A binder for this site has to satisfy several kinds of chemistry at once. One end of the target's helix is acidic, another stretch carries a positive arginine, and a small greasy patch lies between them. Beside the helix are a strand with an exposed tyrosine and a loop with both a glutamate and a lysine. A good binder must match charges at the edges without burying a stray charge in the middle.

The target is an Xcc1710-like domain-containing protein from Gammaproteobacteria, and the sequence shown may be just one of its domains. The binder is a nanobody, a single antibody domain that reaches its target mainly through three loops, CDR1, CDR2 and CDR3. All the structures and binding effects described here are computed by a structure prediction model; none has been measured in a laboratory.

Target sequence: MKLHAEKGSGNYIQSATRDAVLISGTSYTLPVIVSVDRIITGWAPRPIADLKLDDFQMALDLAPEVILLGTGTLHRFASNRLVTTIMSRGVGFEVMANDAACRTYNVLAAEDRRVVAALLLGP

Starting nanobody: EVQLVESGGGLVQTGDSLRLSCAASGSLTIILLMAWFRQAPGKQRELVARVSLSGRTKYADFAKVRFTISRDTAKQTVYLQMSSLRPEDTAVYYCAVRDEWGQYWGQGTQVTVSS

Here is the predicted structure of the unmutated complex.
């Protein structure tokens, strides 16, 4: 029987499909926010075309150096207004498909960077 | 197949030192972290120490004075130097390796510290 939490291990992302993200042995079937010490479920963002700053308040509350917005299996665009608004708060903001977001998260987290991944599902 | 081989465990007395080693082999992508975890009977497996590809280290509070982690990237080997061992350090010690896609575990090596 696998223990679901290794104490002190930190969250890492094992896979992302159209329908789910596997984080530290647990599958999440709805949009999810991940940092090394938190997984926030119940993140109910607007559709990507309508995303606004307040959709990222939960991510911002984790005091990240950078937020990675994972747009699902395909790269999709966030508005320039959203990007500049988040960056004006001194936080990096990168938009990419989930494959890239998950790998970038794992690399930055392994180097103890304060990264937050905000992952949408779907195409 | 990825294999992690731990060595160096055993029975020692309070105050002794031990050096654990773990060699990683097989089909691995770039190793981002090498780590030691431990599990005492009835407890959760817990991080002892980890070291990143760039050499950044992190220690559990119980370990940061008495234990030193290091890695030899050319040999894909991680070491744990344990000093001033106490009975509460008794546990199975597991090597762990994380690449960009997952975490892999060794079979563990028993460390037993007698009074």
């Amino acid at each position: 029987m696998k223990l679901h939490a290794e104490k002190g291990s930190g969250n890492y992302i094992q896979s992302a499909t159209r329908d789910a993200v596997l984080i530290s042995g647990t599958s999440y079937t709805l949009p999810v926010i991940v940092s090394v010490d938190r997984i926030i479920t119940g993140w109910a963002p607007r559709p990507i075309a309508d995303l606004k700053l307040d959709d990222f308040q939960m991510a911002l509350d984790l005091a990240p150096e950078v937020i990675l917005l994972g747009t699902g299996t395909l790269h999709r665009f966030a508005s320039n207004r959203l990007v500049t608004t988040i960056m004006s708060r001194g936080v990096g903001f990168e938009v990419m498909a989930n494959d890239a977001a998950c790998r970038t998260y794992n690399v930055l987290a392994a180097e103890d960077r304060r990264v937050v991944a905000a992952l949408l599902l779907g195409p | 197949e990825v294999q992690l081989v731990e060595s160096g465990g055993g029975l020692v007395q309070t105050g002794d030192s031990l050096r654990l080693s773990c060699a990683a082999s097989g089909s691995l992508t770039i190793i981002l972290l090498m780590a030691w975890f431990r599990q005492a009977p009835g407890k959760q497996r817990e991080l002892v120490a980890r070291v990143s590809l760039s050499g950044r280290t992190k220690y559990a509070d119980f370990a940061k004075v008495r234990f030193t982690i290091s890695r030899d990237t050319a040999k894909q080997t991680v070491y744990l130097q344990m000093s001033s061992l106490r009975p509460e350090d008794t546990a199975v010690y597991y090597c762990a390796v994380r690449d960009e896609w997952g975490q892999y575990w060794g079979q563990g090596t028993q460390v037993t510290v007698s009074s």

Both chains are numbered sequentially from their first residue, not by an antibody scheme. In the starting model, CDR2 faces the acidic helix end, Glu111 and Asp112. CDR1 covers Val107 and Ala110, and CDR3 reaches Ser9, Tyr12, Arg103 and Asn106. The framework lines up along the loop at Glu6 and Lys7. Each variant below carries two mutations and is compared with the baseline, the best design so far.

## Trial 1: S54N and R56T

Can two CDR2 residues facing the acidic helix end change to other polar side chains, Ser54 to asparagine and Arg56 to threonine?

Result: the variant comes out behind in the prediction, and the baseline stays. In the baseline, Ser54 hydrogen-bonds to target Glu111 through both backbone and side chain, while Arg56 lies against Glu111 and hydrogen-bonds to its backbone. With both mutations, the model gives no trustworthy placement. Losing arginine's positive charge beside an acidic patch probably hurts, though S54N may contribute too.

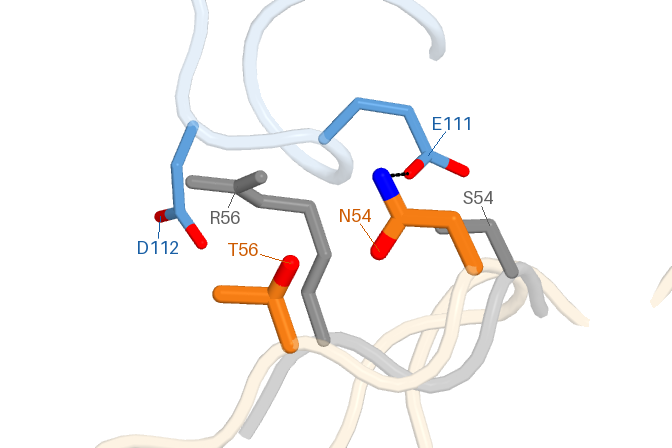
S54N and R56T near target residues Glu111 and Asp112, with the old side chains in gray, the new ones in orange and the target's residues in blue. The close-ups each come from a single predicted structure, whose polar contacts are dashed; some don't hold up in repeat predictions, and the text doesn't count them.

## Trial 2: S52F and R98K

What happens when Ser52 in CDR2 becomes a bulky phenylalanine while Arg98 in CDR3 becomes lysine, keeping its positive charge?

Result: the variant underperforms in silico by a wide margin, so the baseline is unchanged. Ser52 was hydrogen-bonded to target Glu111, and Arg98 to Ser9, with Tyr12 alongside. The variant's pose is too uncertain to show what replaces them. Phenylalanine's side chain cannot hydrogen-bond to Glu111, a likely part of the problem, but the pair doesn't reveal how well lysine does at 98.

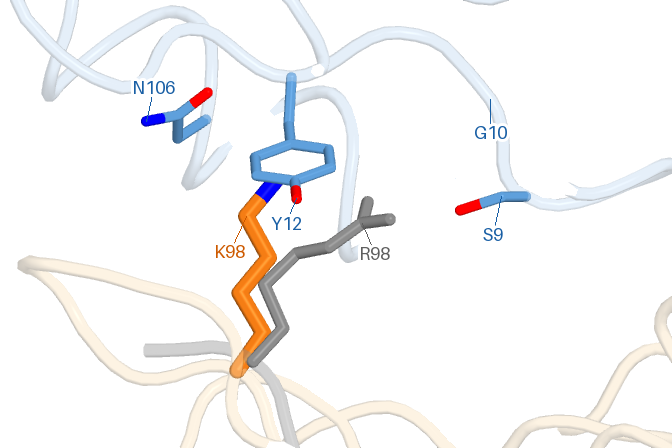
R98K near target residues Ser9, Gly10, Tyr12 and Asn106, with the variant laid onto the baseline's pose.

## Trial 3: K58R and E100Q

Does it matter which positive side chain sits at position 58 in CDR2, and whether position 100 in CDR3 is charged or neutral?

Result: the variant is predicted to bind better than the starting design, and it becomes the baseline. Lys58 had no steady contact, whereas Arg58 forms a salt bridge with target Asp112. At position 100, the backbone hydrogen bond moves from Asn106 to Arg103. The new pairing of opposite charges at Asp112 plausibly helps, but E100Q could also matter.

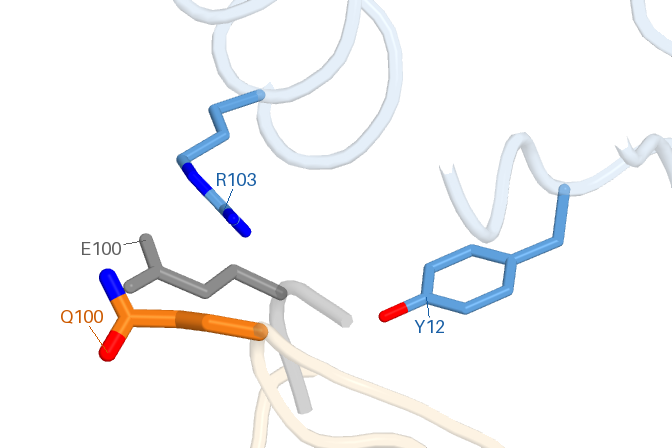
E100Q near target residues Tyr12 and Arg103.

## Trial 4: R56Y and R98G

Could an aromatic ring stand in for Arg56 in CDR2 while Arg98 in CDR3 is cut back to glycine?

Result: the modelled interaction gets much weaker, and the baseline holds. There, Arg56 hydrogen-bonds to the backbone of Glu111 and makes a salt bridge with Asp112. Arg98 hydrogen-bonds to the backbones of Ser9 and Gly10 and rests on Tyr12. The variant has no dependable pose. Both mutations remove a positive charge, and tyrosine cannot replace a salt bridge to Asp112, which may explain part of the loss.

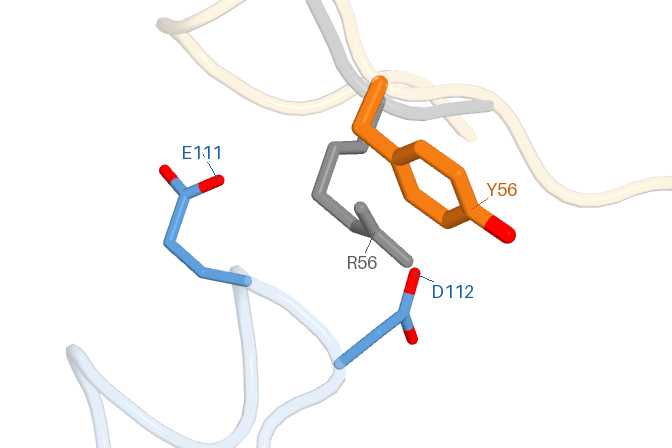
R56Y near target residues Glu111 and Asp112, with the variant laid onto the baseline's pose.

## Trial 5: S54G and W101Q

Are the side chains of Ser54 in CDR2 and Trp101 in CDR3 needed, or will glycine and glutamine do?

Result: together the mutations are predicted to be roughly harmless, but with no gain the baseline is kept. Gly54 retains the backbone hydrogen bond to target Glu111 and loses only the side-chain one. Trp101 lay against Arg103; Gln101 makes just slight contact with Gln14. Elsewhere, Arg56 gains contact with Asp112, while Arg45 and Glu46 lose theirs with the Glu6 and Lys7 loop. The surviving backbone bond may explain why glycine is tolerated here.

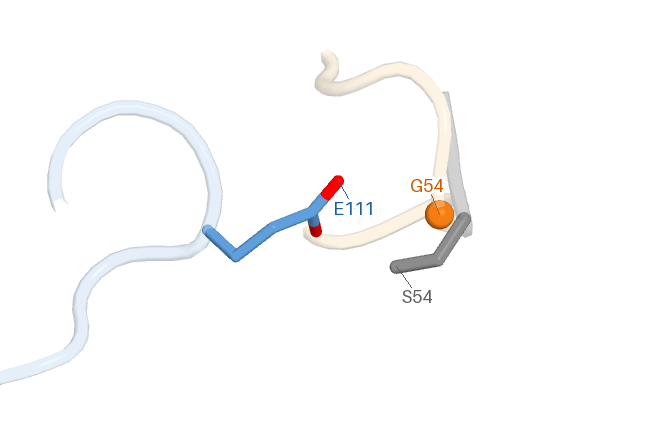
S54G near target residue Glu111.

## Trial 6: L33D and S54R

Can CDR1 accept an aspartate in place of Leu33, with an arginine replacing Ser54 in CDR2 near the acidic helix end?

Result: this variant ranks behind the baseline in the prediction and is not carried forward. Leu33 sat snugly against target Ala110, which Asp33 only grazes. Arg54 keeps the backbone hydrogen bond to Glu111 and lies against it, in exchange for serine's side-chain bond. A charged aspartate is probably a poor match for nonpolar Ala110, although the pair doesn't isolate that effect.

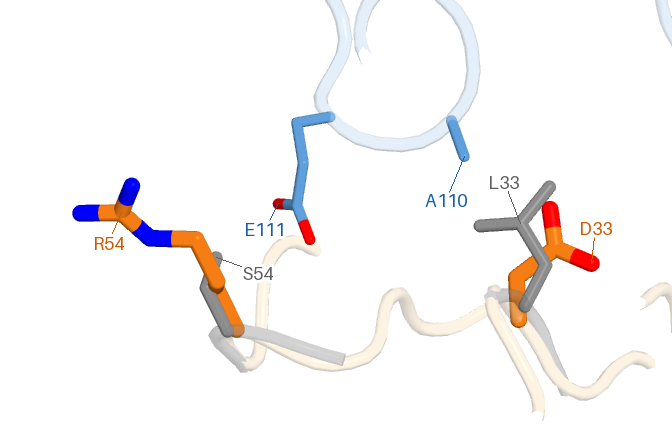
S54R and L33D near target residues Ala110 and Glu111.

## Trial 7: T29S and G102N

Can two modest changes matter, Thr29 to serine in CDR1 and Gly102 to asparagine in CDR3?

Result: the variant outperforms the baseline in silico and replaces it. The direct contacts offer little explanation. Position 29 has no steady contact before or after, and position 102 goes from a light touch on target Tyr12 to light touches on Tyr12 and Gln14. Nearby, Arg56 now rests against Asp112, and Gln100 lies against Arg103 while its side chain hydrogen-bonds to that residue's backbone. Which mutation is responsible remains open.

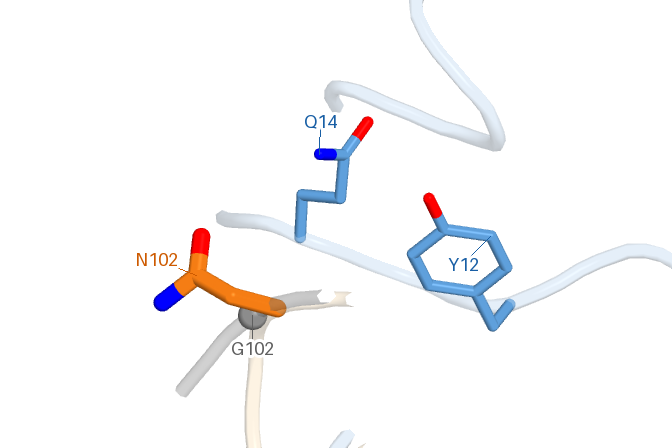
G102N near target residues Tyr12 and Gln14.

## Trial 8: L32S and Q100S

What if two side chains shrink to serine, Leu32 in CDR1 and Gln100 in CDR3?

Result: the modelled interaction gets weaker, and the baseline stays. Leu32 covered target Asn106 and Val107, but Ser32 only brushes Ala110. Ser100 still touches Arg103 and keeps the backbone hydrogen bond to Asn106, yet loses glutamine's side-chain bond to the Arg103 backbone. Trp101 gains contacts with Ser15 and Asp99, evidently not enough to compensate. Serine is smaller and more polar than leucine, so poorer cover of the greasy patch is a plausible cause.

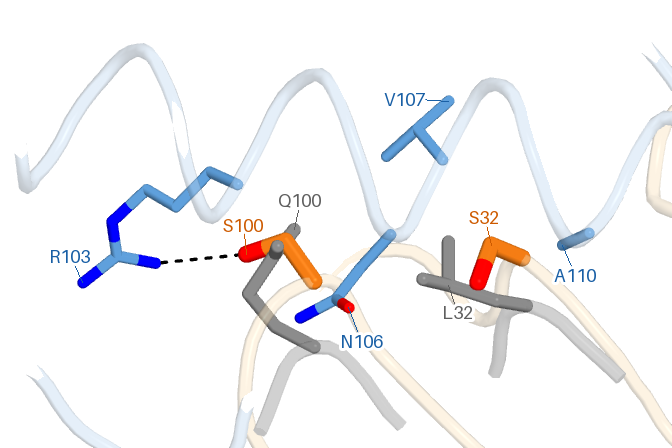
Q100S and L32S near target residues Arg103, Asn106, Val107 and Ala110.

## Trial 9: R56Q and R98A

Can glutamine, polar but uncharged, replace Arg56 in CDR2 while alanine replaces Arg98 in CDR3?

Result: the variant falls far behind in the prediction, leaving the baseline in place. Arg56 had reached the Glu111 backbone and rested on Asp112; Arg98 had hydrogen-bonded to Ser9 and lain against Tyr12. The model no longer settles on a clear arrangement. As both mutations remove positive charge, weaker attraction to this partly acidic surface is a reasonable guess, but the two losses cannot be separated.

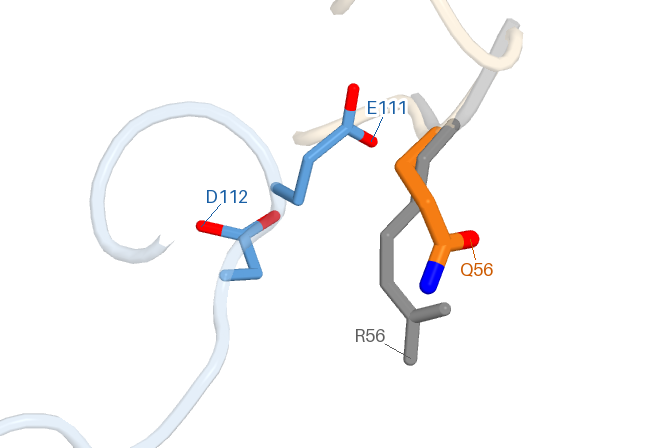
R56Q near target residues Glu111 and Asp112.

## Trial 10: S54N and W101Q

W101Q returns on a newer baseline, this time with asparagine rather than glycine at position 54. Does the combination hold up?

Result: it is predicted to bind far worse, so the baseline remains. Asn54 keeps both hydrogen bonds to target Glu111 and even lies against it, so its own contacts show no damage. Trp101 had covered Gln14, Cys102 and Arg103, while Gln101 makes only faint contacts. Gln100 also loses its hold on Arg103. The loss of a large aromatic surface may weigh more here than in the earlier test, where tryptophan touched only Arg103.

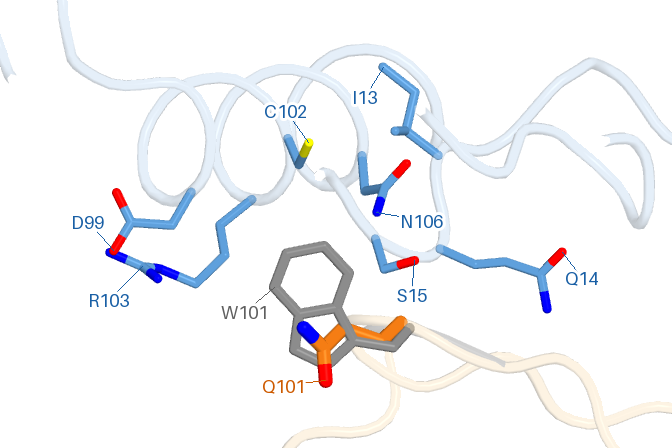
W101Q near target residues Ile13, Gln14, Ser15, Asp99, Cys102, Arg103 and Asn106.

## Trial 11: L33Y and Q103H

Can Leu33 in CDR1 become an aromatic tyrosine while Gln103 in CDR3 becomes histidine?

Result: the prediction puts the variant about level with the baseline, which is retained. Tyr33 keeps leucine's contact with target Ala110 and adds one with Tyr12. Arg50 gains a hydrogen bond to Tyr12. Against that, His103 loses glutamine's contacts with Ser9 and Tyr12, and Arg98 loses its bond to the Ser9 backbone. Gains and losses may simply offset each other.

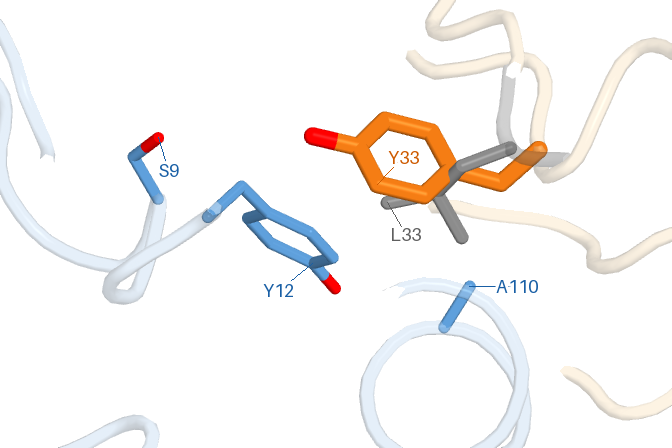
L33Y near target residues Ser9, Tyr12 and Ala110.

## Trial 12: L32I and R50G

Leu32 in CDR1 becomes the similarly greasy isoleucine, and Arg50 in CDR2 loses its side chain to glycine. Can the interface absorb both?

Result: the variant comes out far behind, and the baseline continues. Ile32 still covers target Asn106 and Val107 and adds Ala110. Gly50, however, has no steady contact, whereas Arg50 made a salt bridge with Asp112 and hydrogen-bonded to the Ala109 backbone. Arg58 picks up the Ala109 bond, but not enough to rescue the prediction. Losing the charge pairing with Asp112 is the likelier cause.

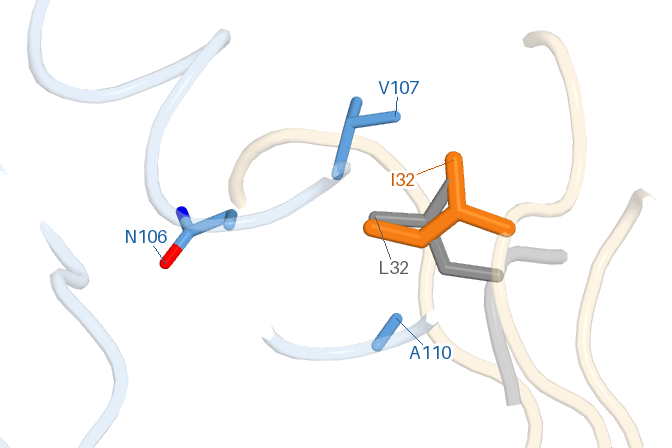
L32I near target residues Asn106, Val107 and Ala110.

## Trial 13: L33Y and L53R

L33Y returns, now paired with a positive arginine in place of Leu53 in CDR2. What does this combination do?

Result: it is predicted to be helpful, and the variant becomes the new baseline. Tyr33 again touches target Tyr12 and Ala110, and Arg50 again hydrogen-bonds to Tyr12. Leu53 only skimmed Glu111; Arg53 forms a backbone hydrogen bond to it. Some contacts disappear, including those of Arg56 with Asp112 and Gln103 with Tyr12. Tyrosine's added aromatic contact probably helps, but the mutations arrive together and share the credit.

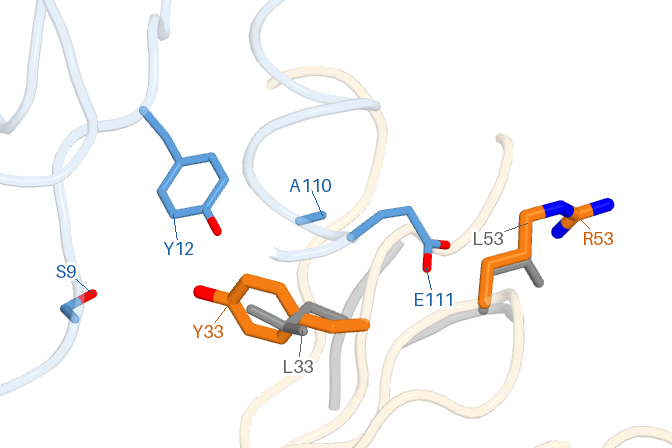
L33Y and L53R near target residues Ser9, Tyr12, Ala110 and Glu111.

## Trial 14: R53V and R56Q

How much depends on the two CDR2 arginines at 53 and 56 if they become valine and glutamine?

Result: the variant underperforms in silico, and the baseline stands. Val53 merely skims target Glu111, losing the backbone hydrogen bond made by Arg53. Gln56 rests against Asp112 but gives up arginine's bond to the Glu111 backbone. Ser52 also loses some contact with Glu111. Removing two positive charges from an acidic neighborhood is a sensible explanation, with no way to rank the two.

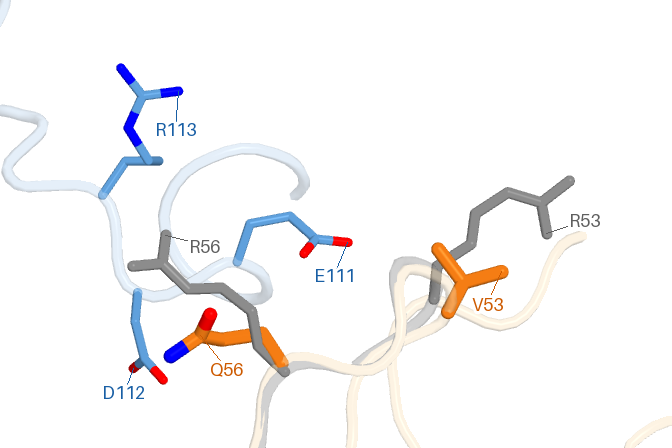
R56Q and R53V near target residues Glu111, Asp112 and Arg113.

## Trial 15: S52R and R98S

Would an arginine at position 52 in CDR2 help, close to Glu111, while Arg98 in CDR3 becomes serine?

Result: the variant is predicted to bind far worse, so nothing changes in the baseline. Ser52 had hydrogen-bonded to target Glu111 and nestled against it, and Arg98 had rested on Tyr12. No reliable pose emerges with both mutations. Arginine's charge should suit Glu111, so charge alone doesn't explain the result; its much greater size may be a problem where serine fits closely.

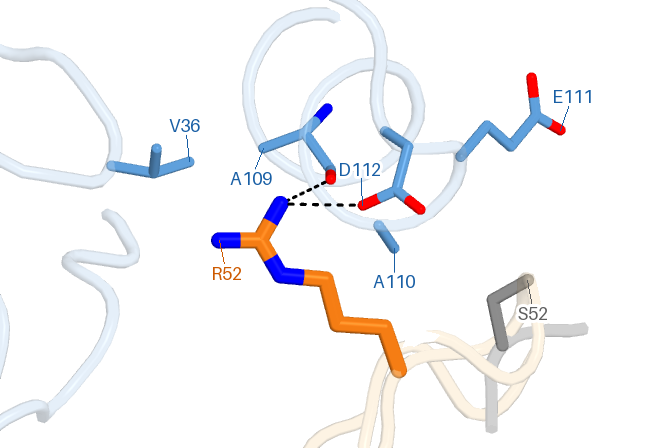
S52R near target residues Val36, Ala109, Ala110, Glu111 and Asp112.

## Trial 16: R50E and R98V

What if the charge at position 50 in CDR2 is reversed to glutamate, and Arg98 in CDR3 becomes greasy valine?

Result: the modelled interaction becomes much weaker, and the baseline is kept. Arg50 had paired with target Asp112 and hydrogen-bonded to Tyr12 and the Ala109 backbone. Arg98 had lain against Tyr12. The variant's placement cannot be trusted. Glutamate would put a negative charge near Asp112, where repulsion is expected, though R98V may add to the loss.

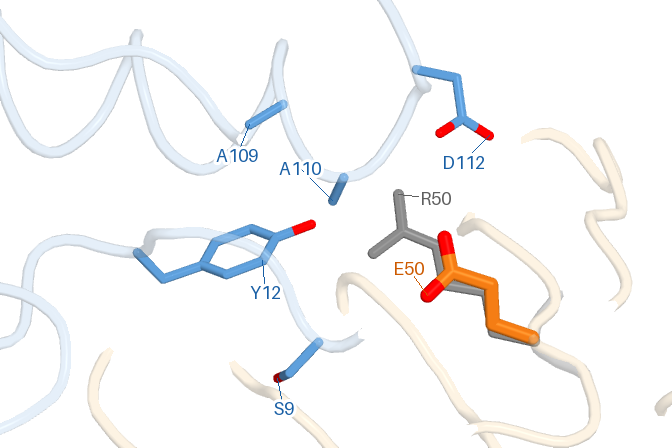
R50E near target residues Ser9, Tyr12, Ala109, Ala110 and Asp112, with the variant laid onto the baseline's pose.

## Trial 17: Y33L and S54N

Can Tyr33 in CDR1 return to leucine if Ser54 in CDR2 also becomes asparagine?

Result: the variant ends up far behind in the prediction, and the baseline survives. Leu33 keeps target Ala110 but loses Tyr12, and Arg50 loses its hydrogen bond to Tyr12 as well. Asn54 only grazes Glu111, where Ser54 made two hydrogen bonds, and Ser52 lets go of Glu111 too. The lost aromatic contact and the looser grip on Glu111 probably both matter.

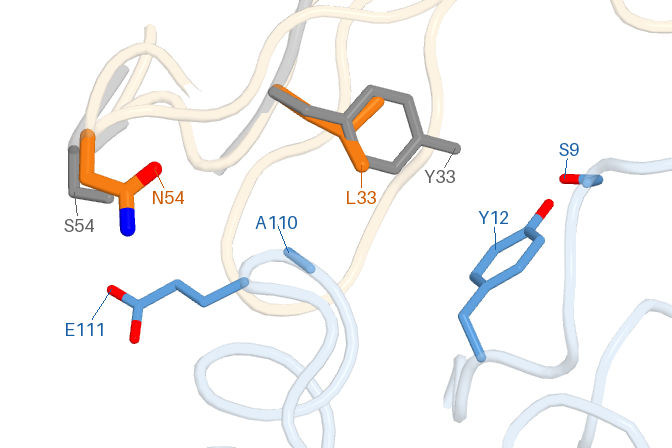
Y33L and S54N near target residues Ser9, Tyr12, Ala110 and Glu111.

## Trial 18: S52T and Q100E

Ser52 in CDR2 becomes the similar threonine, and Gln100 in CDR3 goes back to glutamate, opposite a target arginine. Is the negative charge an advantage now?

Result: it is predicted to be harmful, by a large margin, and the baseline remains. Thr52 keeps serine's contacts with target Glu111. Glu100 even gains a salt bridge with Arg103, while losing glutamine's side-chain bond to the Arg103 backbone. Arg50 also loses its bond to the Ala109 backbone. These contacts don't account for so large a drop; a salt bridge in a model is no guarantee of a better prediction.

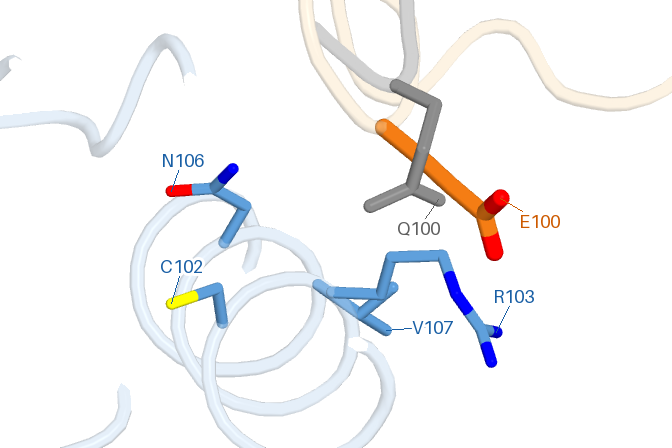
Q100E near target residues Cys102, Arg103, Asn106 and Val107.

## Trial 19: L32I and R50L

L32I returns, with Arg50 in CDR2 now becoming leucine. Can a greasy side chain serve at position 50?

Result: the variant trails the baseline by a wide margin and is not adopted. Leu32 had covered target Asn106, Val107 and Ala110, while Arg50 had bonded to Tyr12 and the Ala109 backbone and paired with Asp112. The model now finds no convincing arrangement. Leucine can neither pair with Asp112 nor hydrogen-bond through its side chain, which is the simpler explanation, though L32I is not cleared.

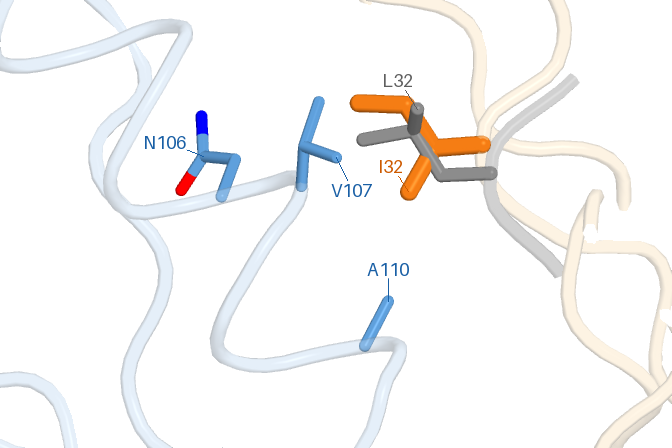
L32I near target residues Asn106, Val107 and Ala110.

## The overall best design

The best design is the variant from Trial 13. It carries T29S, L33Y, L53R, K58R, E100Q and G102N, and is predicted to bind far better than the starting nanobody.

Final nanobody: EVQLVESGGGLVQTGDSLRLSCAASGSLSIILYMAWFRQAPGKQRELVARVSRSGRTRYADFAKVRFTISRDTAKQTVYLQMSSLRPEDTAVYYCAVRDQWNQYWGQGTQVTVSS

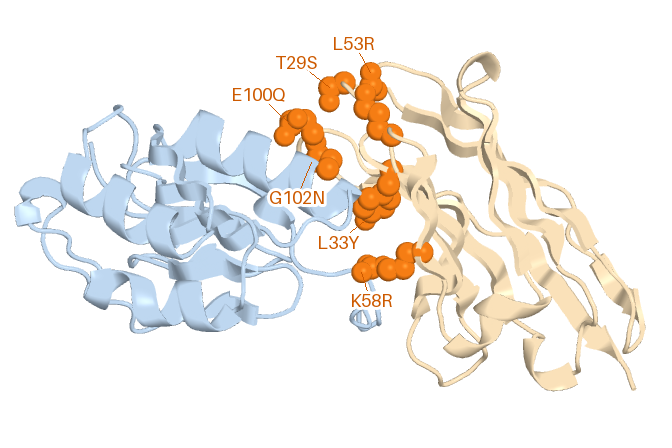
The whole final complex, with the target in pale blue, the binder in pale orange and the side chains that differ from the start as orange spheres.

## What this target wants from a binder

The predictions favor positive charge facing the acidic helix end. Arg50 pairs with target Asp112, and every replacement tried, whether glycine, glutamate or leucine, falls far behind. Arg56 also looks valuable: threonine, tyrosine and glutamine all lose ground. Arg58 and Arg53 each arrive in a successful pair. In every case another mutation was present, so the size of each contribution is uncertain.

Close to Glu111, small residues look best. Ser52 does poorly as phenylalanine, arginine or even threonine, though threonine keeps the contacts and came with Q100E. At 54, glycine is tolerated in one pairing, while asparagine and arginine appear only in variants that fall behind.

Over the greasy patch, the predictions favor Leu32 and an aromatic Tyr33, which reaches both Ala110 and Tyr12. Serine at 32 and aspartate at 33 look like poor choices. Isoleucine at 32 is unresolved, having been tried only alongside the loss of Arg50.

In CDR3, Arg98 is best left alone: lysine, glycine, alanine, serine and valine all appear in variants that fall far behind, always with a second mutation. Neutral Gln100 is favored over serine and glutamate, despite the nearby Arg103. Trp101 is worth keeping for its broad contact, although one swap to glutamine came out level.

The main things to avoid, then, are stripping arginines from the acidic side, crowding Ser52, placing charge against Ala110, and judging a mutation by one attractive new contact.